# Variants of an antibody Fv against a bacterial Clan AA aspartic protease

The target is a bacterial Clan AA aspartic protease.

Target sequence: MMTGVVNAALEASLRLSVEDTHGQVHEVEVILDTGFNGFLPLSSTVIGTLGLPWLYRQQGQLADGNLRVLDVFAASILWDGQRRTVEVEALDAQPLIGMALMRGYELRVHVQPGGVVTIAAVP

Starting Fv, with heavy and light chains each numbered sequentially: VH: QVQLVQSGAEVKKPGASVKVSCKASGYTFRFSVIHWVRQAPGQGLEWMGYILIAYGHTKYNEKFKGKATMTSDTSASTAYMELSSLRSDDTAVYYCARRSDSSGALAYWGQGTTVTVSS VL: DIVMTQSPSTLSASVGDRVTITCKASQSVEKYLAWYQQKPGKAPKLLISDATNLASGVPSRFSGSGSGTEFTLTISSLQPDDFATYFCQQYAILPLTFGQGTKLEIK

Predicted starting complex, target first:
Amino acid sequence: MMTGVVNAALEASLRLSVEDTHGQVHEVEVILDTGFNGFLPLSSTVIGTLGLPWLYRQQGQLADGNLRVLDVFAASILWDGQRRTVEVEALDAQPLIGMALMRGYELRVHVQPGGVVTIAAVP
Amino acid sequence: QVQLVQSGAEVKKPGASVKVSCKASGYTFRFSVIHWVRQAPGQGLEWMGYILIAYGHTKYNEKFKGKATMTSDTSASTAYMELSSLRSDDTAVYYCARRSDSSGALAYWGQGTTVTVSS
Amino acid sequence: DIVMTQSPSTLSASVGDRVTITCKASQSVEKYLAWYQQKPGKAPKLLISDATNLASGVPSRFSGSGSGTEFTLTISSLQPDDFATYFCQQYAILPLTFGQGTKLEIK
């Protein structure tokens, strides 16, 4: 079971443990976004700071409707007490956790500032 | 200077399996990405997939899902590819390759491992 | 999957000739195209990356051009060592795909 908190902007936030190039664990604040069906987009700055390894490129459609080739990186994260490798798209936006990463988990949010966020495996 | 050294040629019967190794030297960090490419006799090159050695993270060409299994041994800087349920049309040269640091182009290639499947 | 189509399949030429091999992608790959040379019994060797960038140690008689869907590899003055098969390959999106190859035979 993982826990987070609702911030003053009414966003469900979580501190995600991400491994850097040297095997050290860093915490990255991420926003849970049930409207995003991907995994873990991170900014180029966070990717560079953590030294995440590049994997490949893929086509993606940006908000302006343009097709762009997006860089994809690998991250090793701690998810529900277990190491998990996920693909990270380089997007210059606030770090998110999408529905694909949360697959198989129940999300519970007390929607008020300081409210509890709970992510638990579905029995 | 990156070098990729592959295991030797294999002769197998249909239904057997084979495991090809690819040892990297000149390894700069634990984040080497090794691609596998096959070349059947008289045919072109086919990309099979890649493995990130440090994490064992893989991506497969859909054509080879269920046929190929890629694994790694980070401490030995070695990638492996196992081919299961071998058939005569699996006869090919299998290459490992590593991309350049500045592009996705495959700049470094192993010498190839010939796998022959014959009855 | 992006289909890469090379032409011609086989090309015969003499030492000193200017040779051009073309590669067409079924959809745009932008600049993300490589050219490889392969001699019999050997692994492919990278010649050109990103459509136009000559790889280290490759003779300057080799050049690449194009972007999007159409690309060319040019050998400005063919040498005996250039007898080989040439492949284009896109790396814009997965799966990575190769052209069918062009066998260059020296008369």

All structures, and all effects of edits on binding, are computed rather than measured.

## Trial 1. Light Leu94→Tyr

Light Leu94→Tyr is predicted to be deleterious relative to the starting design, which remains the parent sequence. Leu94, in CDR-L3, rests against target Tyr56, whereas the tyrosine variant cannot be placed on the target with confidence. The site may favor a compact, nonpolar side chain over a larger ring bearing a hydroxyl.

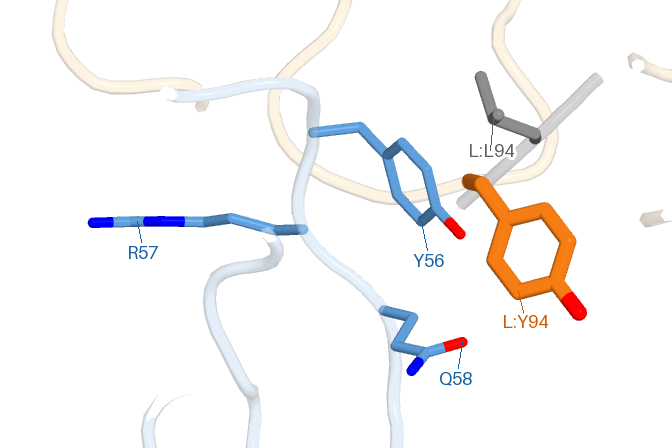
Light Leu94→Tyr beside target Tyr56, Arg57 and Gln58, with the old side chain in gray, the new one in orange and target residues in blue. Here and below, any dashes link polar atoms that lie close in one sampled model; only those that persist from model to model count as bonds in the text.

## Trial 2. Light Ile93→Gln

Light Ile93→Gln is predicted to be strongly beneficial and enters the parent sequence. This CDR-L3 position exchanges isoleucine's contact with target Gln59 for glutamine's contact with target Gln58. A polar amide plausibly suits this glutamine-bearing strand better than a hydrocarbon. Elsewhere, heavy Arg30 and Arg99 lose their hydrogen bonds to the backbone of target Asp20 and Trp54, respectively, so the contacts alone do not explain the size of the gain.

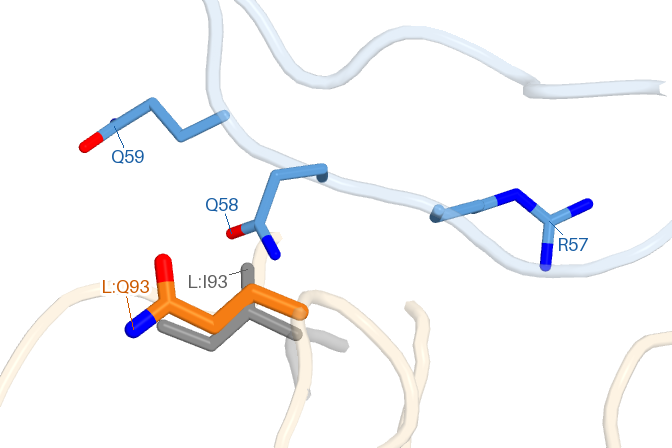
Light Ile93→Gln with target Arg57, Gln58 and Gln59.

## Trial 3. Heavy Leu52→Ile

Heavy Leu52→Ile is predicted to be strongly deleterious and is dropped. In the parent sequence, this CDR-H2 leucine lies against target Pro53 and Leu55; with isoleucine, no reliable complex emerges. Because the residues match in size and are similarly hydrophobic, the likely difficulty is shape: isoleucine branches closer to the backbone.

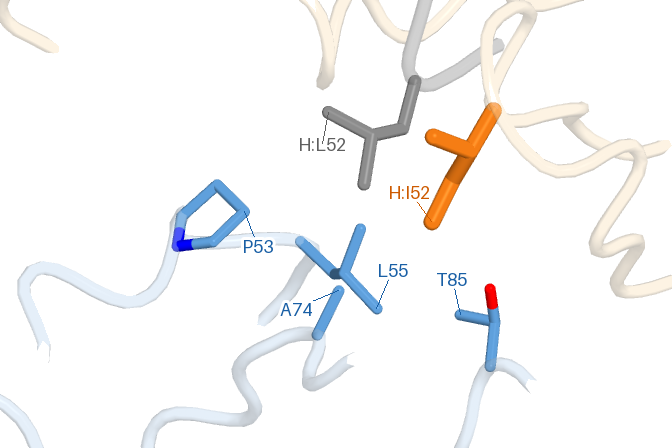
Heavy Leu52→Ile with target Pro53, Leu55, Ala74 and Thr85.

## Trial 4. Light Gln27→Thr

Light Gln27→Thr is predicted to be neutral, leaving the parent sequence unchanged. Both residues only graze target Gln59 from CDR-L1. A side chain so lightly engaged probably has little to lose by becoming shorter.

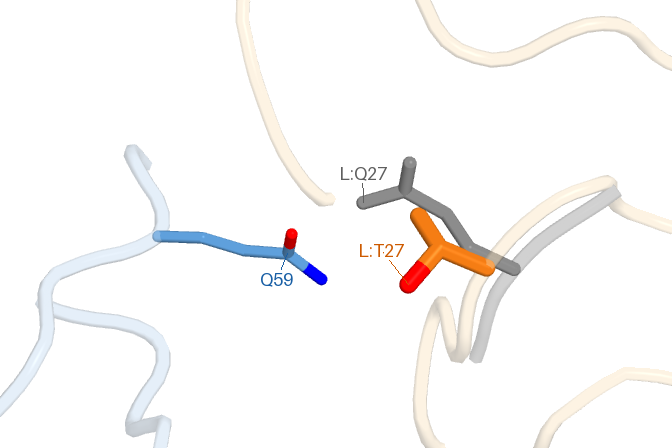
Light Gln27→Thr with target Gln59.

## Trial 5. Light Ala92→Glu

A strongly deleterious effect is predicted for light Ala92→Glu, so alanine stays. Ala92, in CDR-L3, makes glancing contact with target Arg57, Gln58, Gln59 and Val69. The glutamate variant has no dependable binding geometry, although its charge could in principle complement Arg57. The surrounding residues may leave too little room for it.

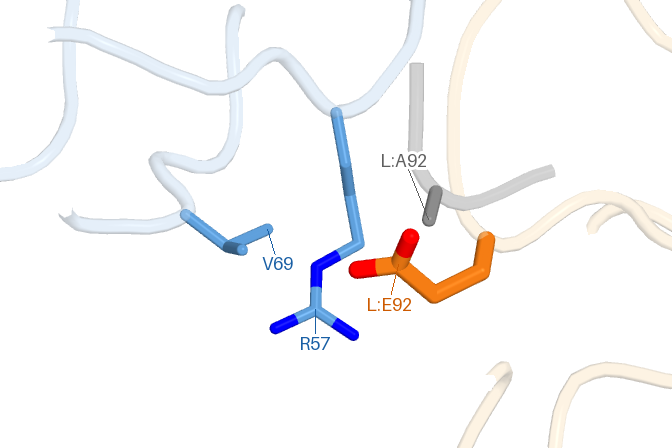
Light Ala92→Glu with target Arg57 and Val69.

## Trial 6. Light Ala92→Asp

Light Ala92→Asp is also predicted to be strongly deleterious and is not retained. Alanine's loose fit beside target Arg57 and Val69 gives way to an uncertain placement of the Fv. Shortening the acid does not help, perhaps because aspartate is still larger than alanine and costly to withdraw from water.

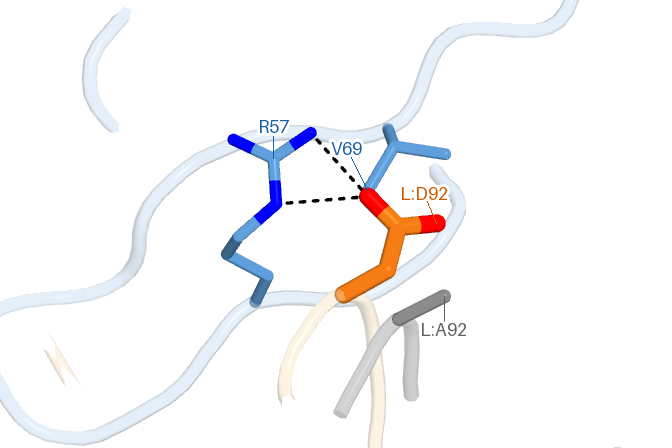
Light Ala92→Asp with target Arg57 and Val69.

## Trial 7. Light Gln93→Thr

For light Gln93→Thr, the predicted effect is neutral, and glutamine is kept. Threonine preserves the packing against target Gln58, adds contact with Gln59, and forms hydrogen bonds to Gln58 and the Gln59 backbone. These additions bring no clear gain, possibly because the new bonds replace ones otherwise made to water.

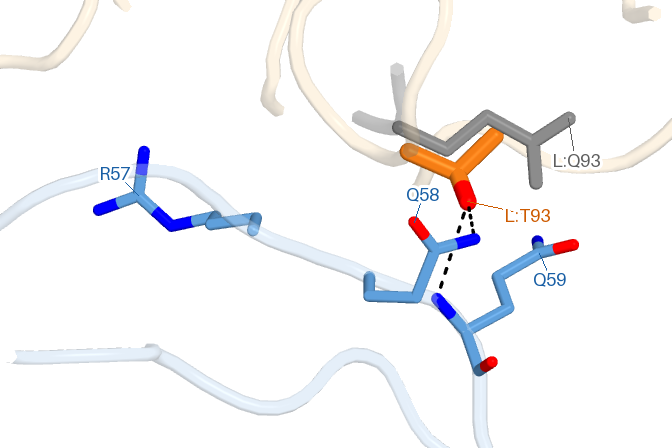
Light Gln93→Thr with target Arg57, Gln58 and Gln59.

## Trial 8. Heavy Val33→Met

Heavy Val33→Met is predicted to be deleterious and is set aside. Valine, in CDR-H1, only brushes target Trp54 and Leu55, while the longer methionine settles against Leu55. Heavy Arg99 gains hydrogen bonds to the backbone of both target residues, but heavy Leu52 loses its packing against target Pro53. That loss may outweigh the gains, consistent with the sensitivity of Leu52 in trial 3.

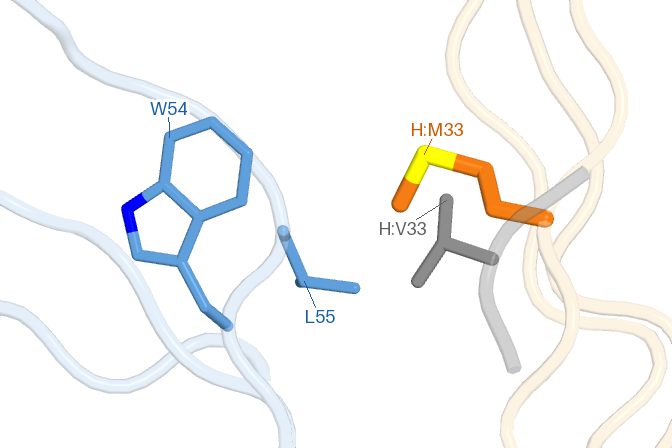
Heavy Val33→Met with target Trp54 and Leu55.

## Trial 9. Light Gln93→Asn

Light Gln93→Asn is predicted to be neutral, and the parent sequence stands. The shorter amide trades packing against target Gln58 for hydrogen bonds to that residue and to the backbone of target Gln59. Glutamine, threonine and asparagine perform alike, suggesting that modest size and uncharged polarity matter more here than any particular contact.

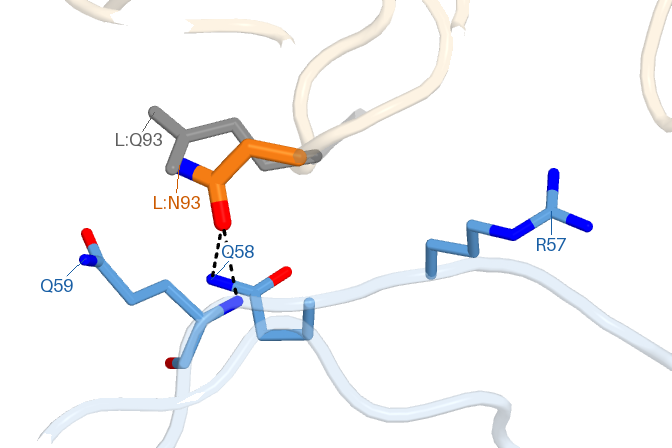
Light Gln93→Asn with target Arg57, Gln58 and Gln59.

## Trial 10. Light Ala92→Trp

Light Ala92→Trp is predicted to be strongly deleterious and is discarded. Alanine fits beside target Arg57 to Gln59 and Val69, but tryptophan yields no well-defined complex. Since an uncharged ring fares as poorly as the acids, limited space is the simplest explanation covering all three.

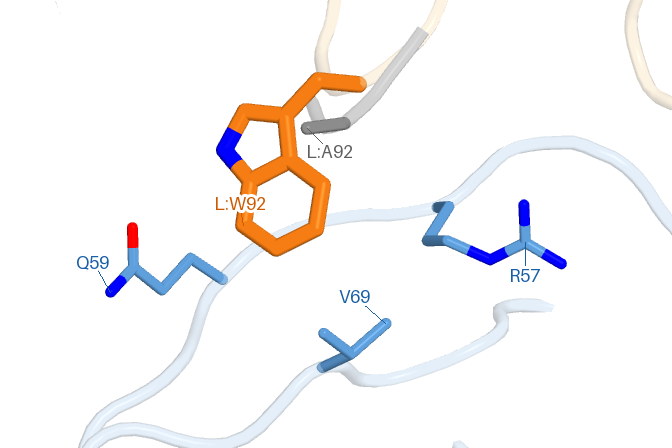
Light Ala92→Trp with target Arg57, Gln59 and Val69.

## Trial 11. Heavy Leu52→Val

The prediction for heavy Leu52→Val is strongly deleterious, so leucine remains. Its packing against target Pro53 and Leu55 dwindles, with valine, to marginal contact with Leu55 and Ala74. Heavy His57 also loses its packing against target Leu55. Together with the isoleucine result, this suggests that the hydrophobic patch needs both the reach and the branching pattern of leucine.

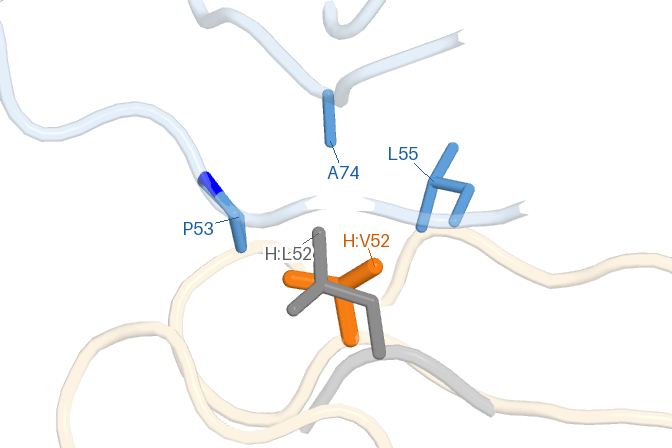
Heavy Leu52→Val with target Pro53, Leu55 and Ala74.

## Trial 12. Light Leu94→Lys

Light Leu94→Lys is predicted to be strongly deleterious and is not carried forward. Leucine covers target Tyr56, whereas the lysine variant lacks a trustworthy bound arrangement. A charged side chain is probably a poor substitute at this nonpolar contact, even with target Glu87 in the vicinity.

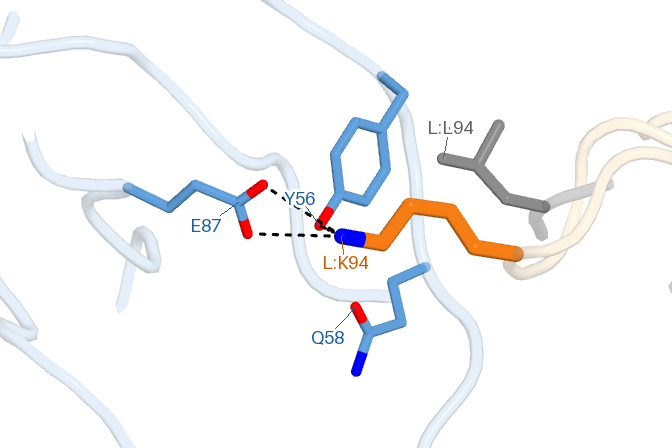
Light Leu94→Lys with target Tyr56, Gln58 and Glu87.

## Trial 13. Light Gln93→His

Light Gln93→His is predicted to be strongly deleterious, and glutamine stays. The parent's contact with target Gln58 has no clear counterpart, because the variant cannot be positioned reliably. Polarity alone appears insufficient: the rigid imidazole ring may not fit where an amide or a small hydroxyl-bearing side chain does.

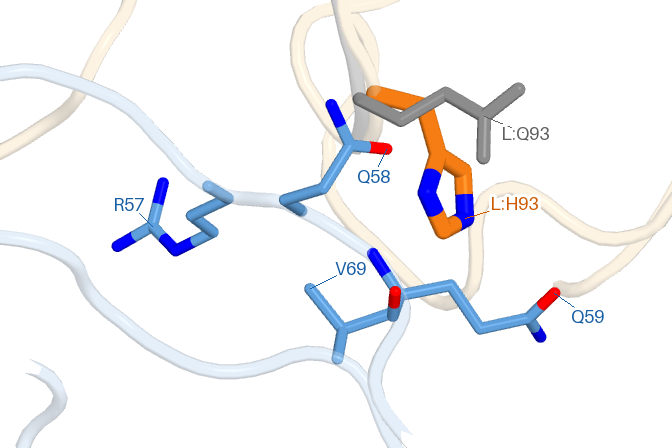
Light Gln93→His, laid onto the pose of the parent sequence, with target Arg57, Gln58, Gln59 and Val69.

## Trial 14. Light Leu94→Gln

With light Leu94→Gln, the predicted effect is strongly deleterious, and the edit is dropped. Replacing the leucine that meets target Tyr56 again leaves the complex poorly defined. Glutamine is uncharged and close to leucine in size, so the common fault of tyrosine, lysine and glutamine may be that each brings a polar group to a site suited to an aliphatic one.

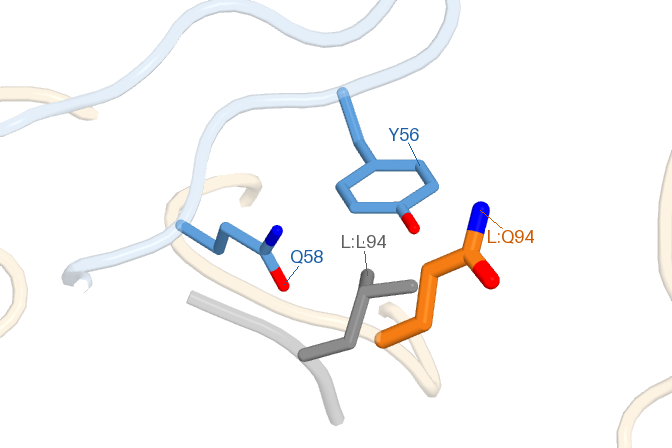
Light Leu94→Gln with target Tyr56 and Gln58.

## Trial 15. Light Glu30→Tyr

Light Glu30→Tyr is predicted to be beneficial and joins light Gln93 in the parent sequence. Glutamate at this CDR-L1 position contacts target Val69; tyrosine keeps that contact and extends to target Gln59. In addition, heavy Tyr55 gains packing against target Ala74, and the backbone of light Leu94 forms a hydrogen bond to target Gln58. An aromatic ring plausibly offers valine a broader and less polar partner than glutamate does.

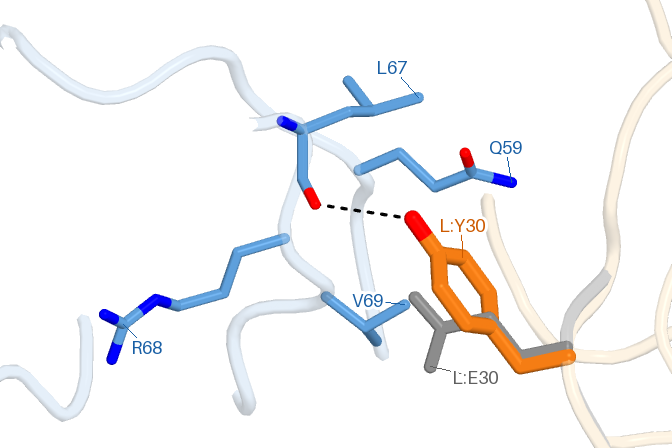
Light Glu30→Tyr with target Gln59, Leu67, Arg68 and Val69.

## Trial 16. Heavy Arg30→Pro

Heavy Arg30→Pro is predicted to be beneficial and is carried forward. This CDR-H1 arginine bonds to the target backbone in the starting design, but in the current parent sequence it only skims target Thr21. Proline makes no persistent target contact, so direct interactions do not explain the gain. It may restrict the loop to a shape that suits the neighboring heavy Phe31.

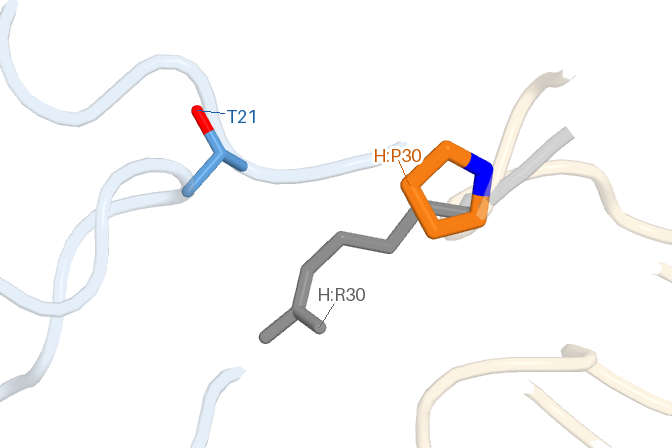
Heavy Arg30→Pro with target Thr21.

## Trial 17. Light Tyr32→Lys

Light Tyr32→Lys is predicted to be strongly deleterious, so tyrosine is retained. From CDR-L1, its ring lies against target Arg57 and Val69. Lysine still touches Arg57, but loses Val69 and brings its positive charge close to the arginine's. Repulsion and reduced packing probably both contribute.

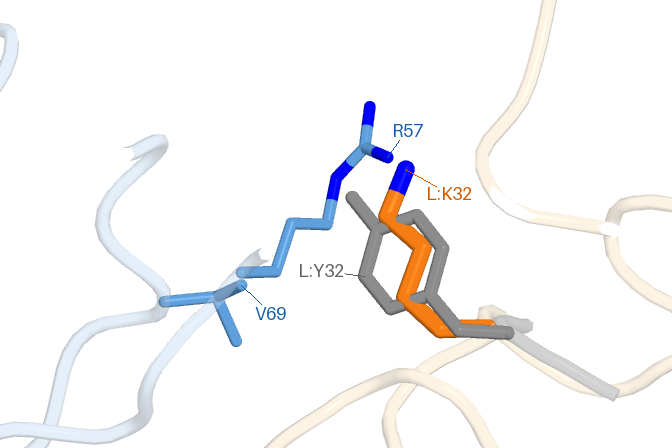
Light Tyr32→Lys with target Arg57 and Val69.

## Final design and preferences of the target

The best design is light Ile93→Gln + light Glu30→Tyr + heavy Arg30→Pro. The combination is predicted to be strongly beneficial relative to the start, and its interface is modelled with moderate confidence.

Final sequence: VH: QVQLVQSGAEVKKPGASVKVSCKASGYTFPFSVIHWVRQAPGQGLEWMGYILIAYGHTKYNEKFKGKATMTSDTSASTAYMELSSLRSDDTAVYYCARRSDSSGALAYWGQGTTVTVSS VL: DIVMTQSPSTLSASVGDRVTITCKASQSVYKYLAWYQQKPGKAPKLLISDATNLASGVPSRFSGSGSGTEFTLTISSLQPDDFATYFCQQYAQLPLTFGQGTKLEIK

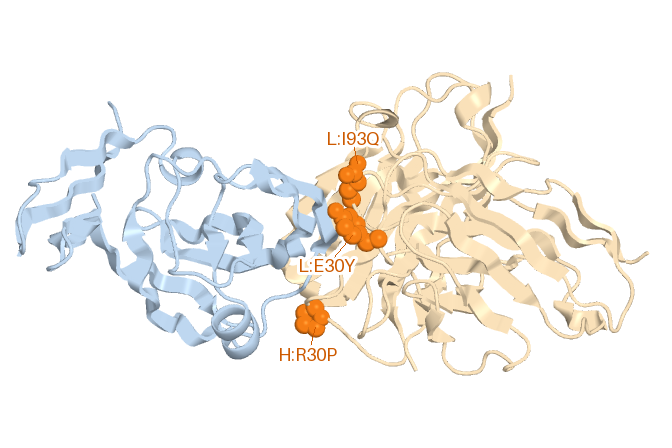
The whole final complex, with the target in pale blue, the binder in pale orange and side chains that differ from the start as orange spheres.

The predictions favor closely fitted nonpolar and aromatic side chains along target Pro53 to Tyr56. Heavy Leu52 meets Pro53 and light Leu94 meets Tyr56, and neither leucine tolerates any replacement tried. Around them, heavy Phe31 contacts target Thr21 and Pro53, heavy Tyr50 covers target Leu55 and Tyr56, and heavy Arg99 lies against target Trp54. Heavy Tyr55 spans target Ala74, Ser76 and Thr85, while target Glu87 takes a hydrogen bond from heavy His57 and a salt bridge from heavy Lys59. These surrounding positions are not varied, so their preferences remain untested.

Along target Arg57 to Gln59 and Val69, the predictions favor tyrosine at light positions 30 and 32, alanine at light 92, and glutamine, threonine or asparagine at light 93. The backbone of light Ser28 adds a hydrogen bond to target Gln59. At the margins, proline is preferred to arginine at heavy 30, and light 27 accepts glutamine or threonine.

The predictions argue against branching near the backbone at heavy 52, methionine at heavy 33, larger residues at light 92, isoleucine or histidine at light 93, polar groups at light 94, and a positive charge at light 32 beside target Arg57. Overall, they favor preserving the fit of the leucines and alanine over simply adding contacts.